# Substitutions in a minibinder against a Xanthomonas Abi family protein

Target, an Abi family protein from Xanthomonas: MTKTTFSKTAATPEQLLAKLRHAGLECSPAYEPTALAYLTCVGGYRLKGYWFHLIDPTSKKFPPGIRFEDIAARYEFDRNLRALTISAIDRLEVAIRTVMANYLSLKHSPTGF

Starting binder: MAEELLRFKEQLRDVLRSMEGGSPDSPLRLARAVGRASSSDHPEVRAIASELRAAIRQLVAASPLPPPTVEAILRALDADQ

All structures and binding outcomes here are computed predictions rather than measurements.

## Met1→Tyr + Leu30→Lys

In the starting binder, the first running best, Met1 makes no lasting target contact and Leu30 packs against target Leu81. Is this pair of substitutions predicted to impair binding?

Result: Yes, severely, and the mutant is set aside. Tyr1 stays clear of the target, while Lys30 still lies against Leu81. A charge beside that hydrophobic side chain is the likelier cause, though neither substitution is tested alone.

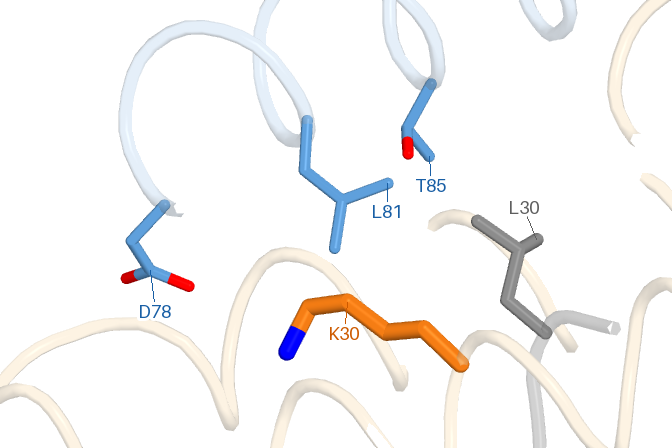
Leu30→Lys near target Asp78, Leu81 and Thr85, with the old side chain gray, the new one orange and target residues blue. Throughout, dashed lines are the polar contacts of just the one model drawn; a bond that most other predictions lack is treated as absent in the text.

## Leu5→Tyr + Leu12→Ala

On the binder's first helix, Leu5 touches target Ala95 and Ile96, and Leu12 touches target Ala88 and Ile89. What happens to predicted affinity when both change?

Result: It falls, so the starting binder stays. Tyr5 additionally reaches target Val99, but Ala12 keeps only Ile89, and binder Ile48 also loses Ala88. Thinner hydrophobic packing may outweigh the tyrosine's extra reach.

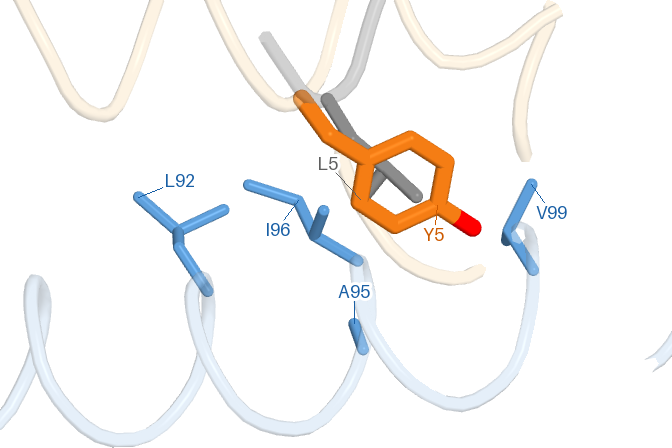
Leu5→Tyr beside target Leu92, Ala95, Ile96 and Val99.

## Leu12→Met + Pro27→Asn

Binder Leu12 rests on target Ala88 and Ile89, while Pro27, in the second helix, rests on target Phe77 and Leu81. Is this mutant predicted to be favourable or unfavourable for binding?

Result: Neither; it looks neutral and is not kept. Met12 retains only Ile89 and Asn27 only Leu81. Methionine, hydrophobic and similar in size, is plausibly a fair stand-in for leucine.

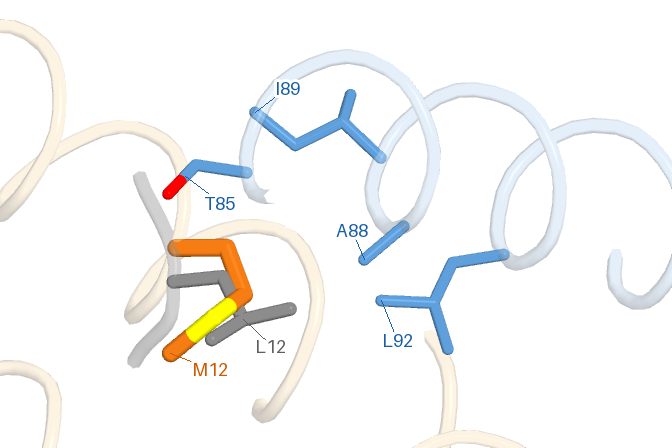
Leu12→Met among target Thr85, Ala88, Ile89 and Leu92.

## Glu20→Arg + Ala55→Gly

Binder Glu20 forms a salt bridge with target Arg82, and Ala55, in the third helix, touches target Leu84. What is the modelled binding outcome of replacing them?

Result: No meaningful shift, so the running best stands. Arg20 has no stable target contact, and Gly55 only grazes Leu84. The salt bridge appears dispensable, as solvent-exposed ones often are.

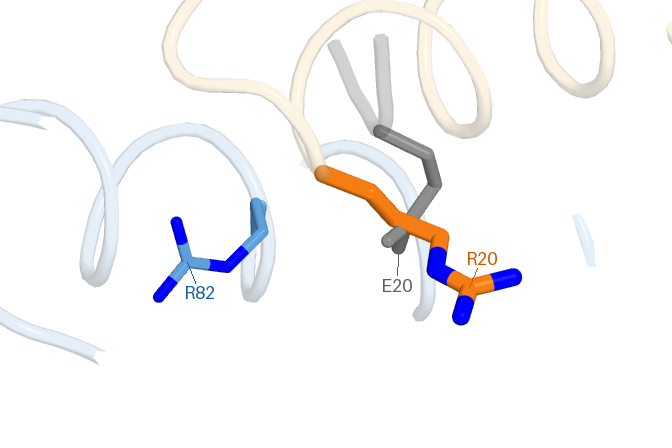
Glu20→Arg with target Arg82.

## Met19→Leu + Val70→Lys

Binder Met19 sits against target Leu81 and Arg82; Val70, in the fourth helix, makes no lasting target contact. Do these substitutions impair predicted binding?

Result: No, they improve it, and this mutant becomes the running best. Leu19 keeps both partners and adds target Asp78, while Lys70 stays off the interface. Elsewhere, the backbone of binder Pro24 hydrogen-bonds to target Arg74 and binder Ile73 meets target Phe77, though Leu12 loses Ala88. Leucine may seat this region more snugly, but an indirect contribution from Lys70 cannot be excluded.

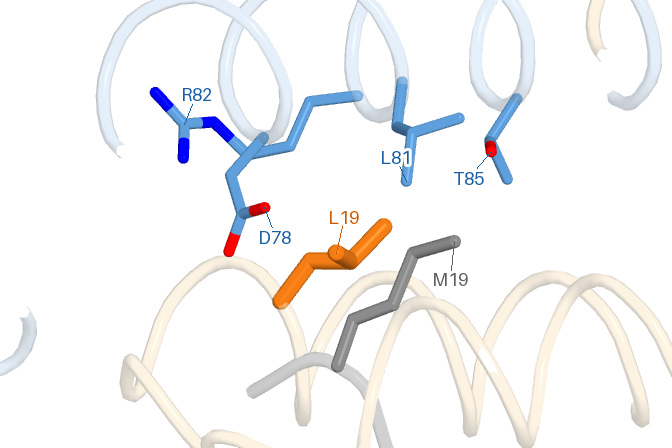
Met19→Leu near target Asp78, Leu81, Arg82 and Thr85.

## Lys9→Ser + Glu51→Gln

In the new running best, Lys9 stretches across target Ile89, Leu92, Glu93 and Ile96, and Glu51 forms a salt bridge with target Arg91. How does computed affinity respond to removing both charges?

Result: It holds steady, and neither substitution is adopted. Ser9 touches only Leu92, while Gln51 hydrogen-bonds to Arg91. Neither charge seems essential.

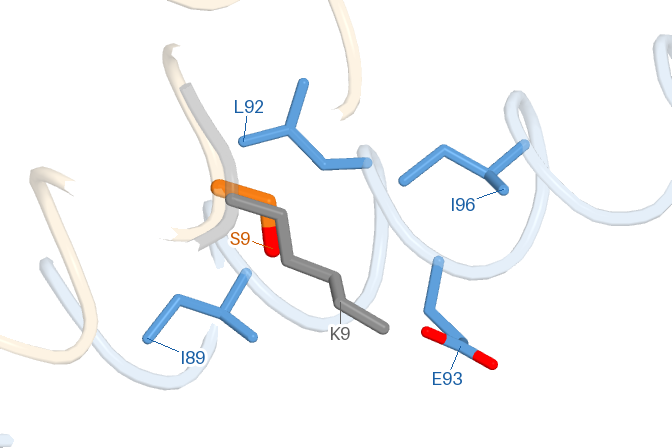
Lys9→Ser facing target Ile89, Leu92, Glu93 and Ile96.

## Glu51→Lys + Leu52→Phe

Binder Glu51 pairs with target Arg91, and its neighbour Leu52 lies on target Leu84. Should this mutant be expected to help or hurt binding?

Result: Neither; the prediction is neutral and the running best stays. Lys51 hardly reaches Arg91, while Phe52 covers target Leu84, Thr85 and Ala88. Broader packing may offset the lost salt bridge, or both changes may matter little.

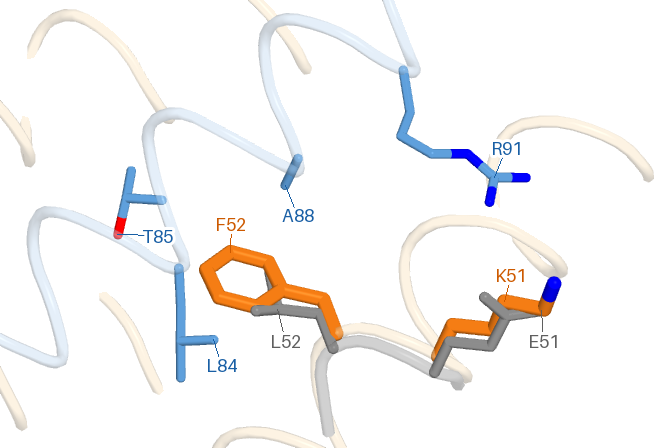
Leu52→Phe and Glu51→Lys beside target Leu84, Thr85, Ala88 and Arg91.

## Leu12→Asp + Pro27→Ala

Binder Leu12 now touches target Ile89, and Pro27 nestles against target Arg74, Phe77 and Leu81. What binding outcome is predicted for this pair?

Result: A large reduction, and the mutant is dropped. Asp12 remains against Ile89, while Ala27 only brushes the proline's partners and target Asp78. Binder Leu5 loses target Ala95, and Lys9 loses target Leu92 and Ile96. Burying a carboxylate on a hydrophobic surface probably unsettles the first helix, and weaker packing at position 27 may add to the cost.

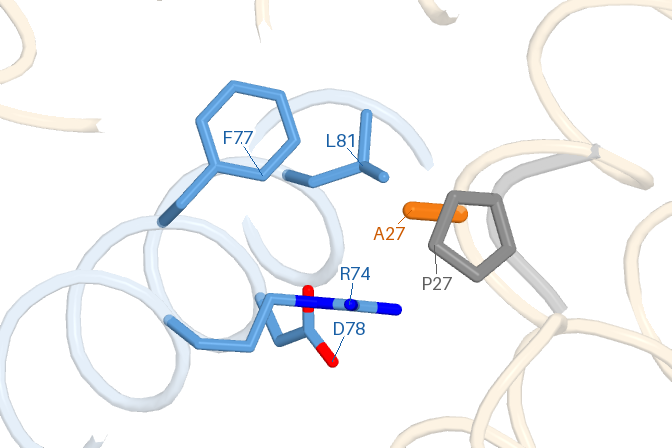
Pro27→Ala near target Arg74, Phe77, Asp78 and Leu81.

## Leu12→Trp + Pro64→Trp

Binder Leu12 contacts target Ile89, and Pro64, in a loop, contacts target Ala73. Are tryptophans at these positions predicted to impair binding?

Result: Yes, so neither is kept. Trp12 spreads over target Ala88, Ile89 and Leu92, but Trp64 scarcely meets Ala73. Binder Phe8 loses Leu92, and binder Ile56 and Leu59 lose target Leu81. The large ring at position 12 may displace its neighbours, or the loop may suffer without its proline.

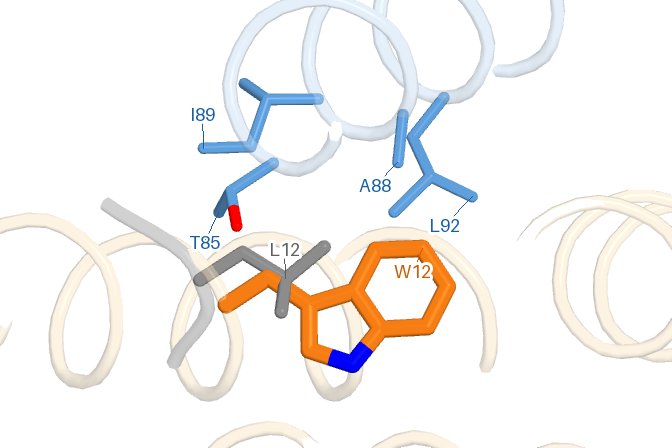
Leu12→Trp among target Thr85, Ala88, Ile89 and Leu92.

## Glu20→Tyr + Glu44→Lys

In the running best, Glu20 leans on target Arg82, and Glu44, in the third helix, leans on target Ala95. What happens to modelled affinity when both acids are replaced?

Result: It barely moves, and the running best is unchanged. Both contacts persist, although Lys44 brings a positive charge close to target Arg91. Water may screen that repulsion.

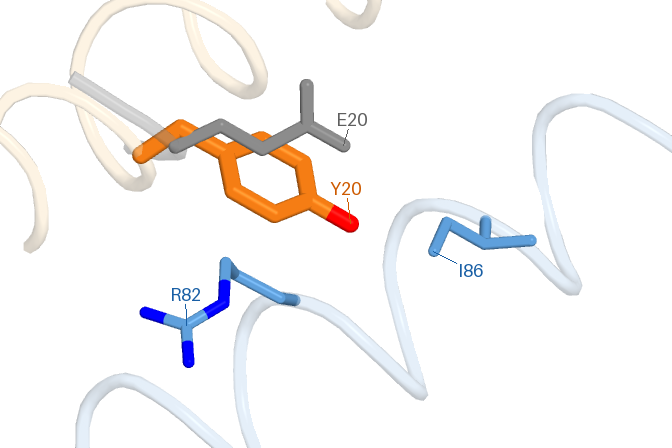
Glu20→Tyr beside target Arg82 and Ile86.

## Phe8→Lys + Pro27→Gln

Binder Phe8 packs against target Leu92, and Pro27 against target Arg74, Phe77 and Leu81. Is this mutant favourable or unfavourable for predicted binding?

Result: Unfavourable, and it is discarded. Lys8 makes only glancing contact with Leu92. Gln27 trades the proline's packing for a hydrogen bond to target Asp78, and the bond between binder Pro24 and Arg74 disappears. The new polar contact apparently cannot repay these losses, though the cost cannot be divided between the substitutions.

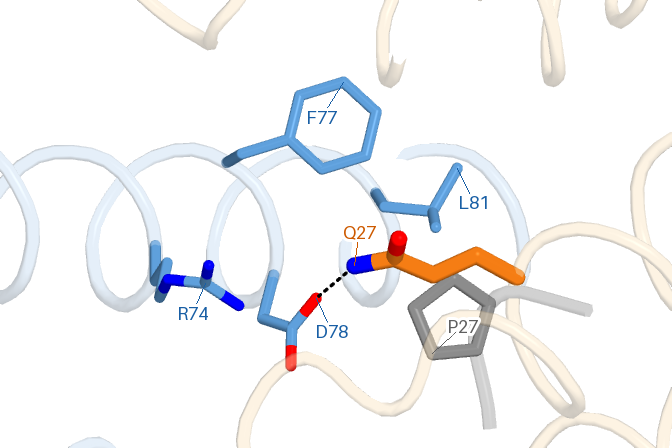
Pro27→Gln near target Arg74, Phe77, Asp78 and Leu81.

## Glu20→Asp + Leu59→Ala

Binder Glu20 touches target Arg82, while Leu59, in the third helix, lies across target Phe77, Asn80 and Leu81. What is the computed binding outcome of shortening both?

Result: No meaningful shift, so the mutant is not carried forward. Asp20 forms a salt bridge with Arg82, and Ala59 only skims Phe77 and Asn80. The bridge might compensate, but the contacts do not clearly explain why losing the leucine is tolerated.

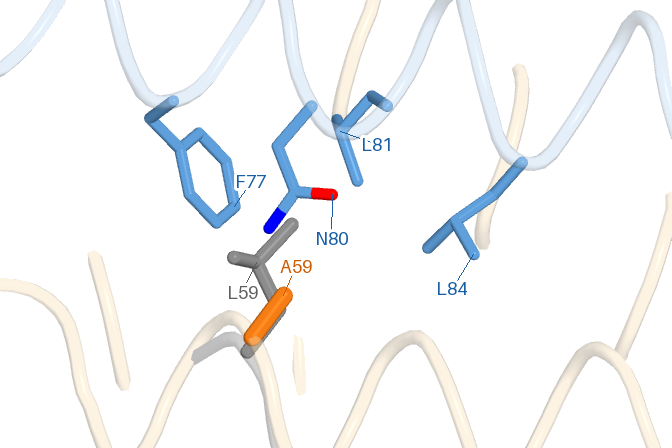
Leu59→Ala facing target Phe77, Asn80, Leu81 and Leu84.

## Leu5→Ile + Leu19→Ile

Binder Leu5 contacts target Ala95 and Ile96, and Leu19 contacts target Asp78, Leu81 and Arg82. Does swapping both for isoleucine impair predicted binding?

Result: Yes, and the leucines stay. Ile5 adds target Leu92, but Ile19 loses Asp78, and binder Ile56 loses Leu81. Gains elsewhere, including a salt bridge from binder Arg13 to target Glu93, do not rescue it. Isoleucine branches nearer the backbone, which may suit this helix or its packing less well at either site.

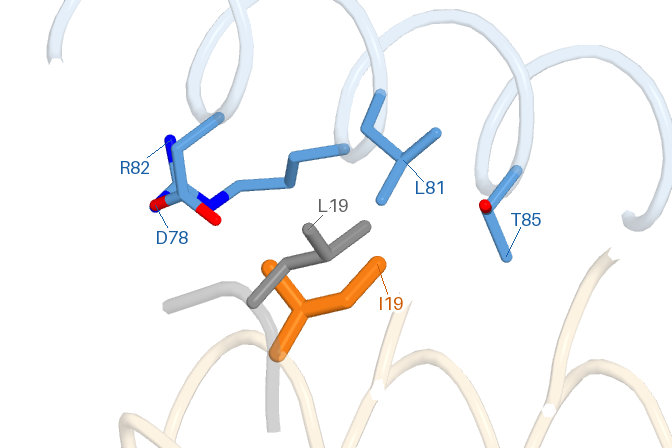
Leu19→Ile near target Asp78, Leu81, Arg82 and Thr85.

## Pro27→Ile + Glu51→Asp

Binder Pro27 sits against target Arg74, Phe77 and Leu81, and Glu51 pairs with target Arg91. Where does predicted affinity go with these substitutions?

Result: It falls, so the running best stands. Asp51 preserves the salt bridge. Ile27 keeps Phe77 and Leu81 but loses Arg74, as does the backbone of binder Pro24. Proline may help position the preceding loop, although asparagine was tolerated before that backbone bond appeared. Aspartate's poor helix propensity could also contribute.

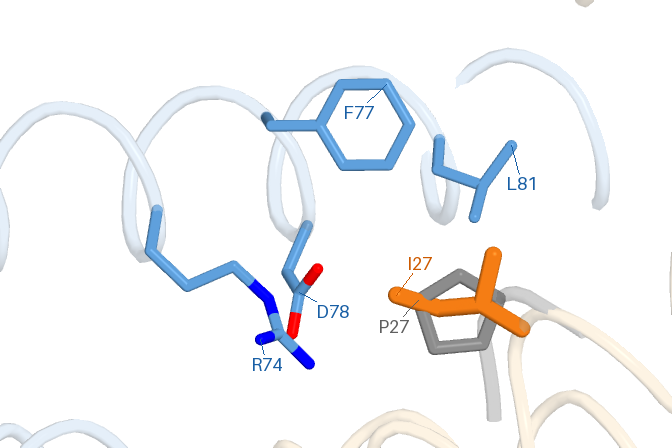
Pro27→Ile beside target Arg74, Phe77, Asp78 and Leu81.

## Pro24→Ala + Ile48→Val

Binder Pro24, in a loop, hydrogen-bonds through its backbone to target Arg74, and Ile48 touches target Ala88, Arg91 and Leu92. Does the prediction rate this mutant favourable or unfavourable for binding?

Result: Neither; it looks neutral and is not adopted. Ala24 keeps the bond, which needs no particular side chain, and Val48 keeps the isoleucine's partners. Binder Glu44 gains a salt bridge to Arg91 without evident benefit.

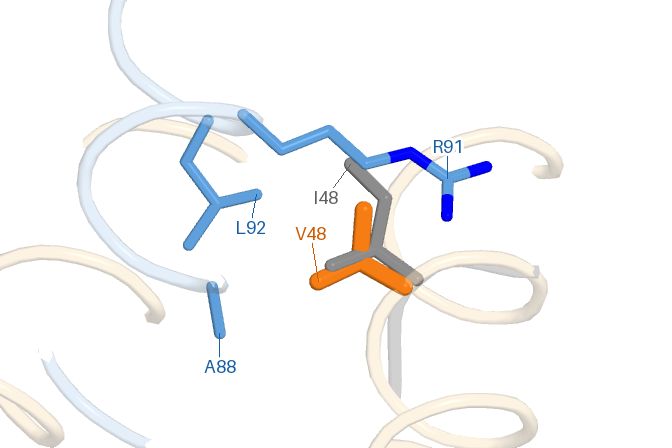
Ile48→Val against target Ala88, Arg91 and Leu92.

## Arg13→Met + Leu16→Glu

On the binder's first helix, Arg13 rests on target Ile89, and Leu16 on target Arg82, Thr85 and Ile86. What binding outcome is expected from this pair?

Result: No real change, and the running best stays. Met13 still covers Ile89. Glu16 loses Thr85 but retains the other partners and forms a salt bridge with Arg82. That nearby positive charge may make an acid acceptable here, unlike at position 12.

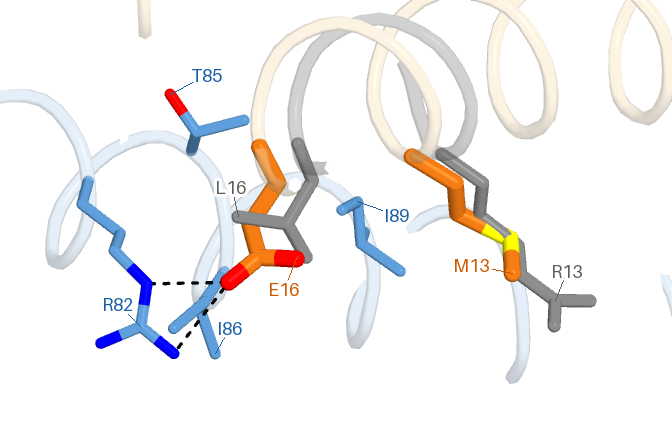
Leu16→Glu and Arg13→Met beside target Arg82, Thr85, Ile86 and Ile89.

## Lys9→Met + Leu16→Met

Binder Lys9 spans target Ile89, Leu92, Glu93 and Ile96, while Leu16 meets target Arg82, Thr85 and Ile86. Do methionines here impair modelled binding?

Result: No; it is left intact, and the running best is retained. Each methionine reproduces its predecessor's contacts, probably because a flexible nonpolar chain can mimic either leucine or the stem of lysine.

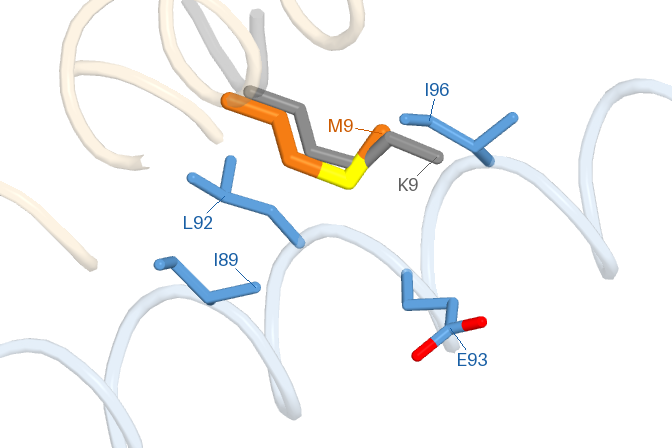
Lys9→Met facing target Ile89, Leu92, Glu93 and Ile96.

## Val15→Arg + Ala55→Glu

Binder Val15, in the first helix, has no lasting target contact, and Ala55 touches target Leu84. What happens to predicted affinity when both become charged?

Result: It rises, and this mutant becomes the running best. Arg15 stays off the target, while Glu55 packs on Leu84. Binder Leu59 gains Leu84, Leu52 gains target Ala88, and the backbone bond to target Arg74 moves from Pro24 to Gly22. Binder Pro27 and Ser63 lose target Phe77. The third helix may settle more closely, but the contacts do not reveal which substitution is responsible.

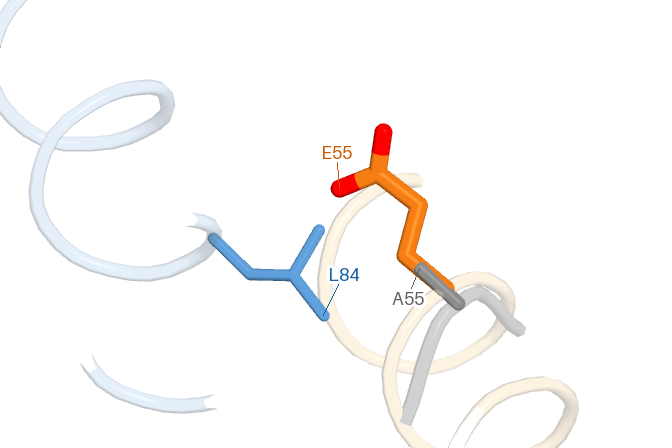
Ala55→Glu against target Leu84.

## What the target wants from a binder

The best design overall carries Val15→Arg + Met19→Leu + Ala55→Glu + Val70→Lys. It is predicted to bind better than the starting binder, with a confidently modelled interface.

Final binder: MAEELLRFKEQLRDRLRSLEGGSPDSPLRLARAVGRASSSDHPEVRAIASELRAEIRQLVAASPLPPPTKEAILRALDADQ

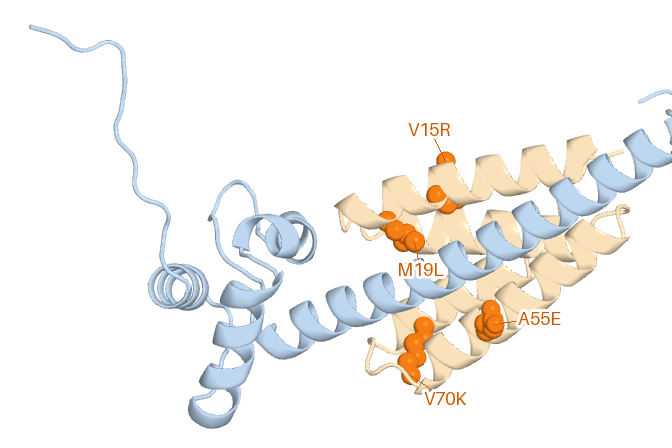
The final complex, with the target pale blue, the binder pale orange and side chains that differ from the start as orange spheres.

The predictions favor hydrophobic coverage of the target's helical face from Phe77 to Ile96, chiefly by the binder's first and third helices. Because substitutions come in pairs, preferences at single positions remain inferences.

On the binder, the favored pattern is leucine at 5 against target Ala95 and Ile96, phenylalanine at 8 against target Leu92, and a medium-sized hydrophobic residue, leucine or methionine, at 12 against target Ile89. Leucines at 19 and 30 suit target Leu81. Proline is the safest choice at 27, near a loop whose backbone bonds to target Arg74. Along the third helix, isoleucine or valine at 48 and leucine or phenylalanine at 52 supply nonpolar packing, and the best design adds Glu55 on target Leu84 and Arg15 and Lys70 away from the interface.

Binder positions 9, 13, 16, 20, 44 and 51 accept varied chemistry, and even Leu59 can shrink in the pairing tried. Salt bridges to target Arg82 and Arg91 look optional. The predictions argue against charges at binder positions 8, 12 and 30, very small or very bulky side chains at 12, isoleucine at 5 and 19 together, and new contacts made at the expense of existing hydrophobic packing.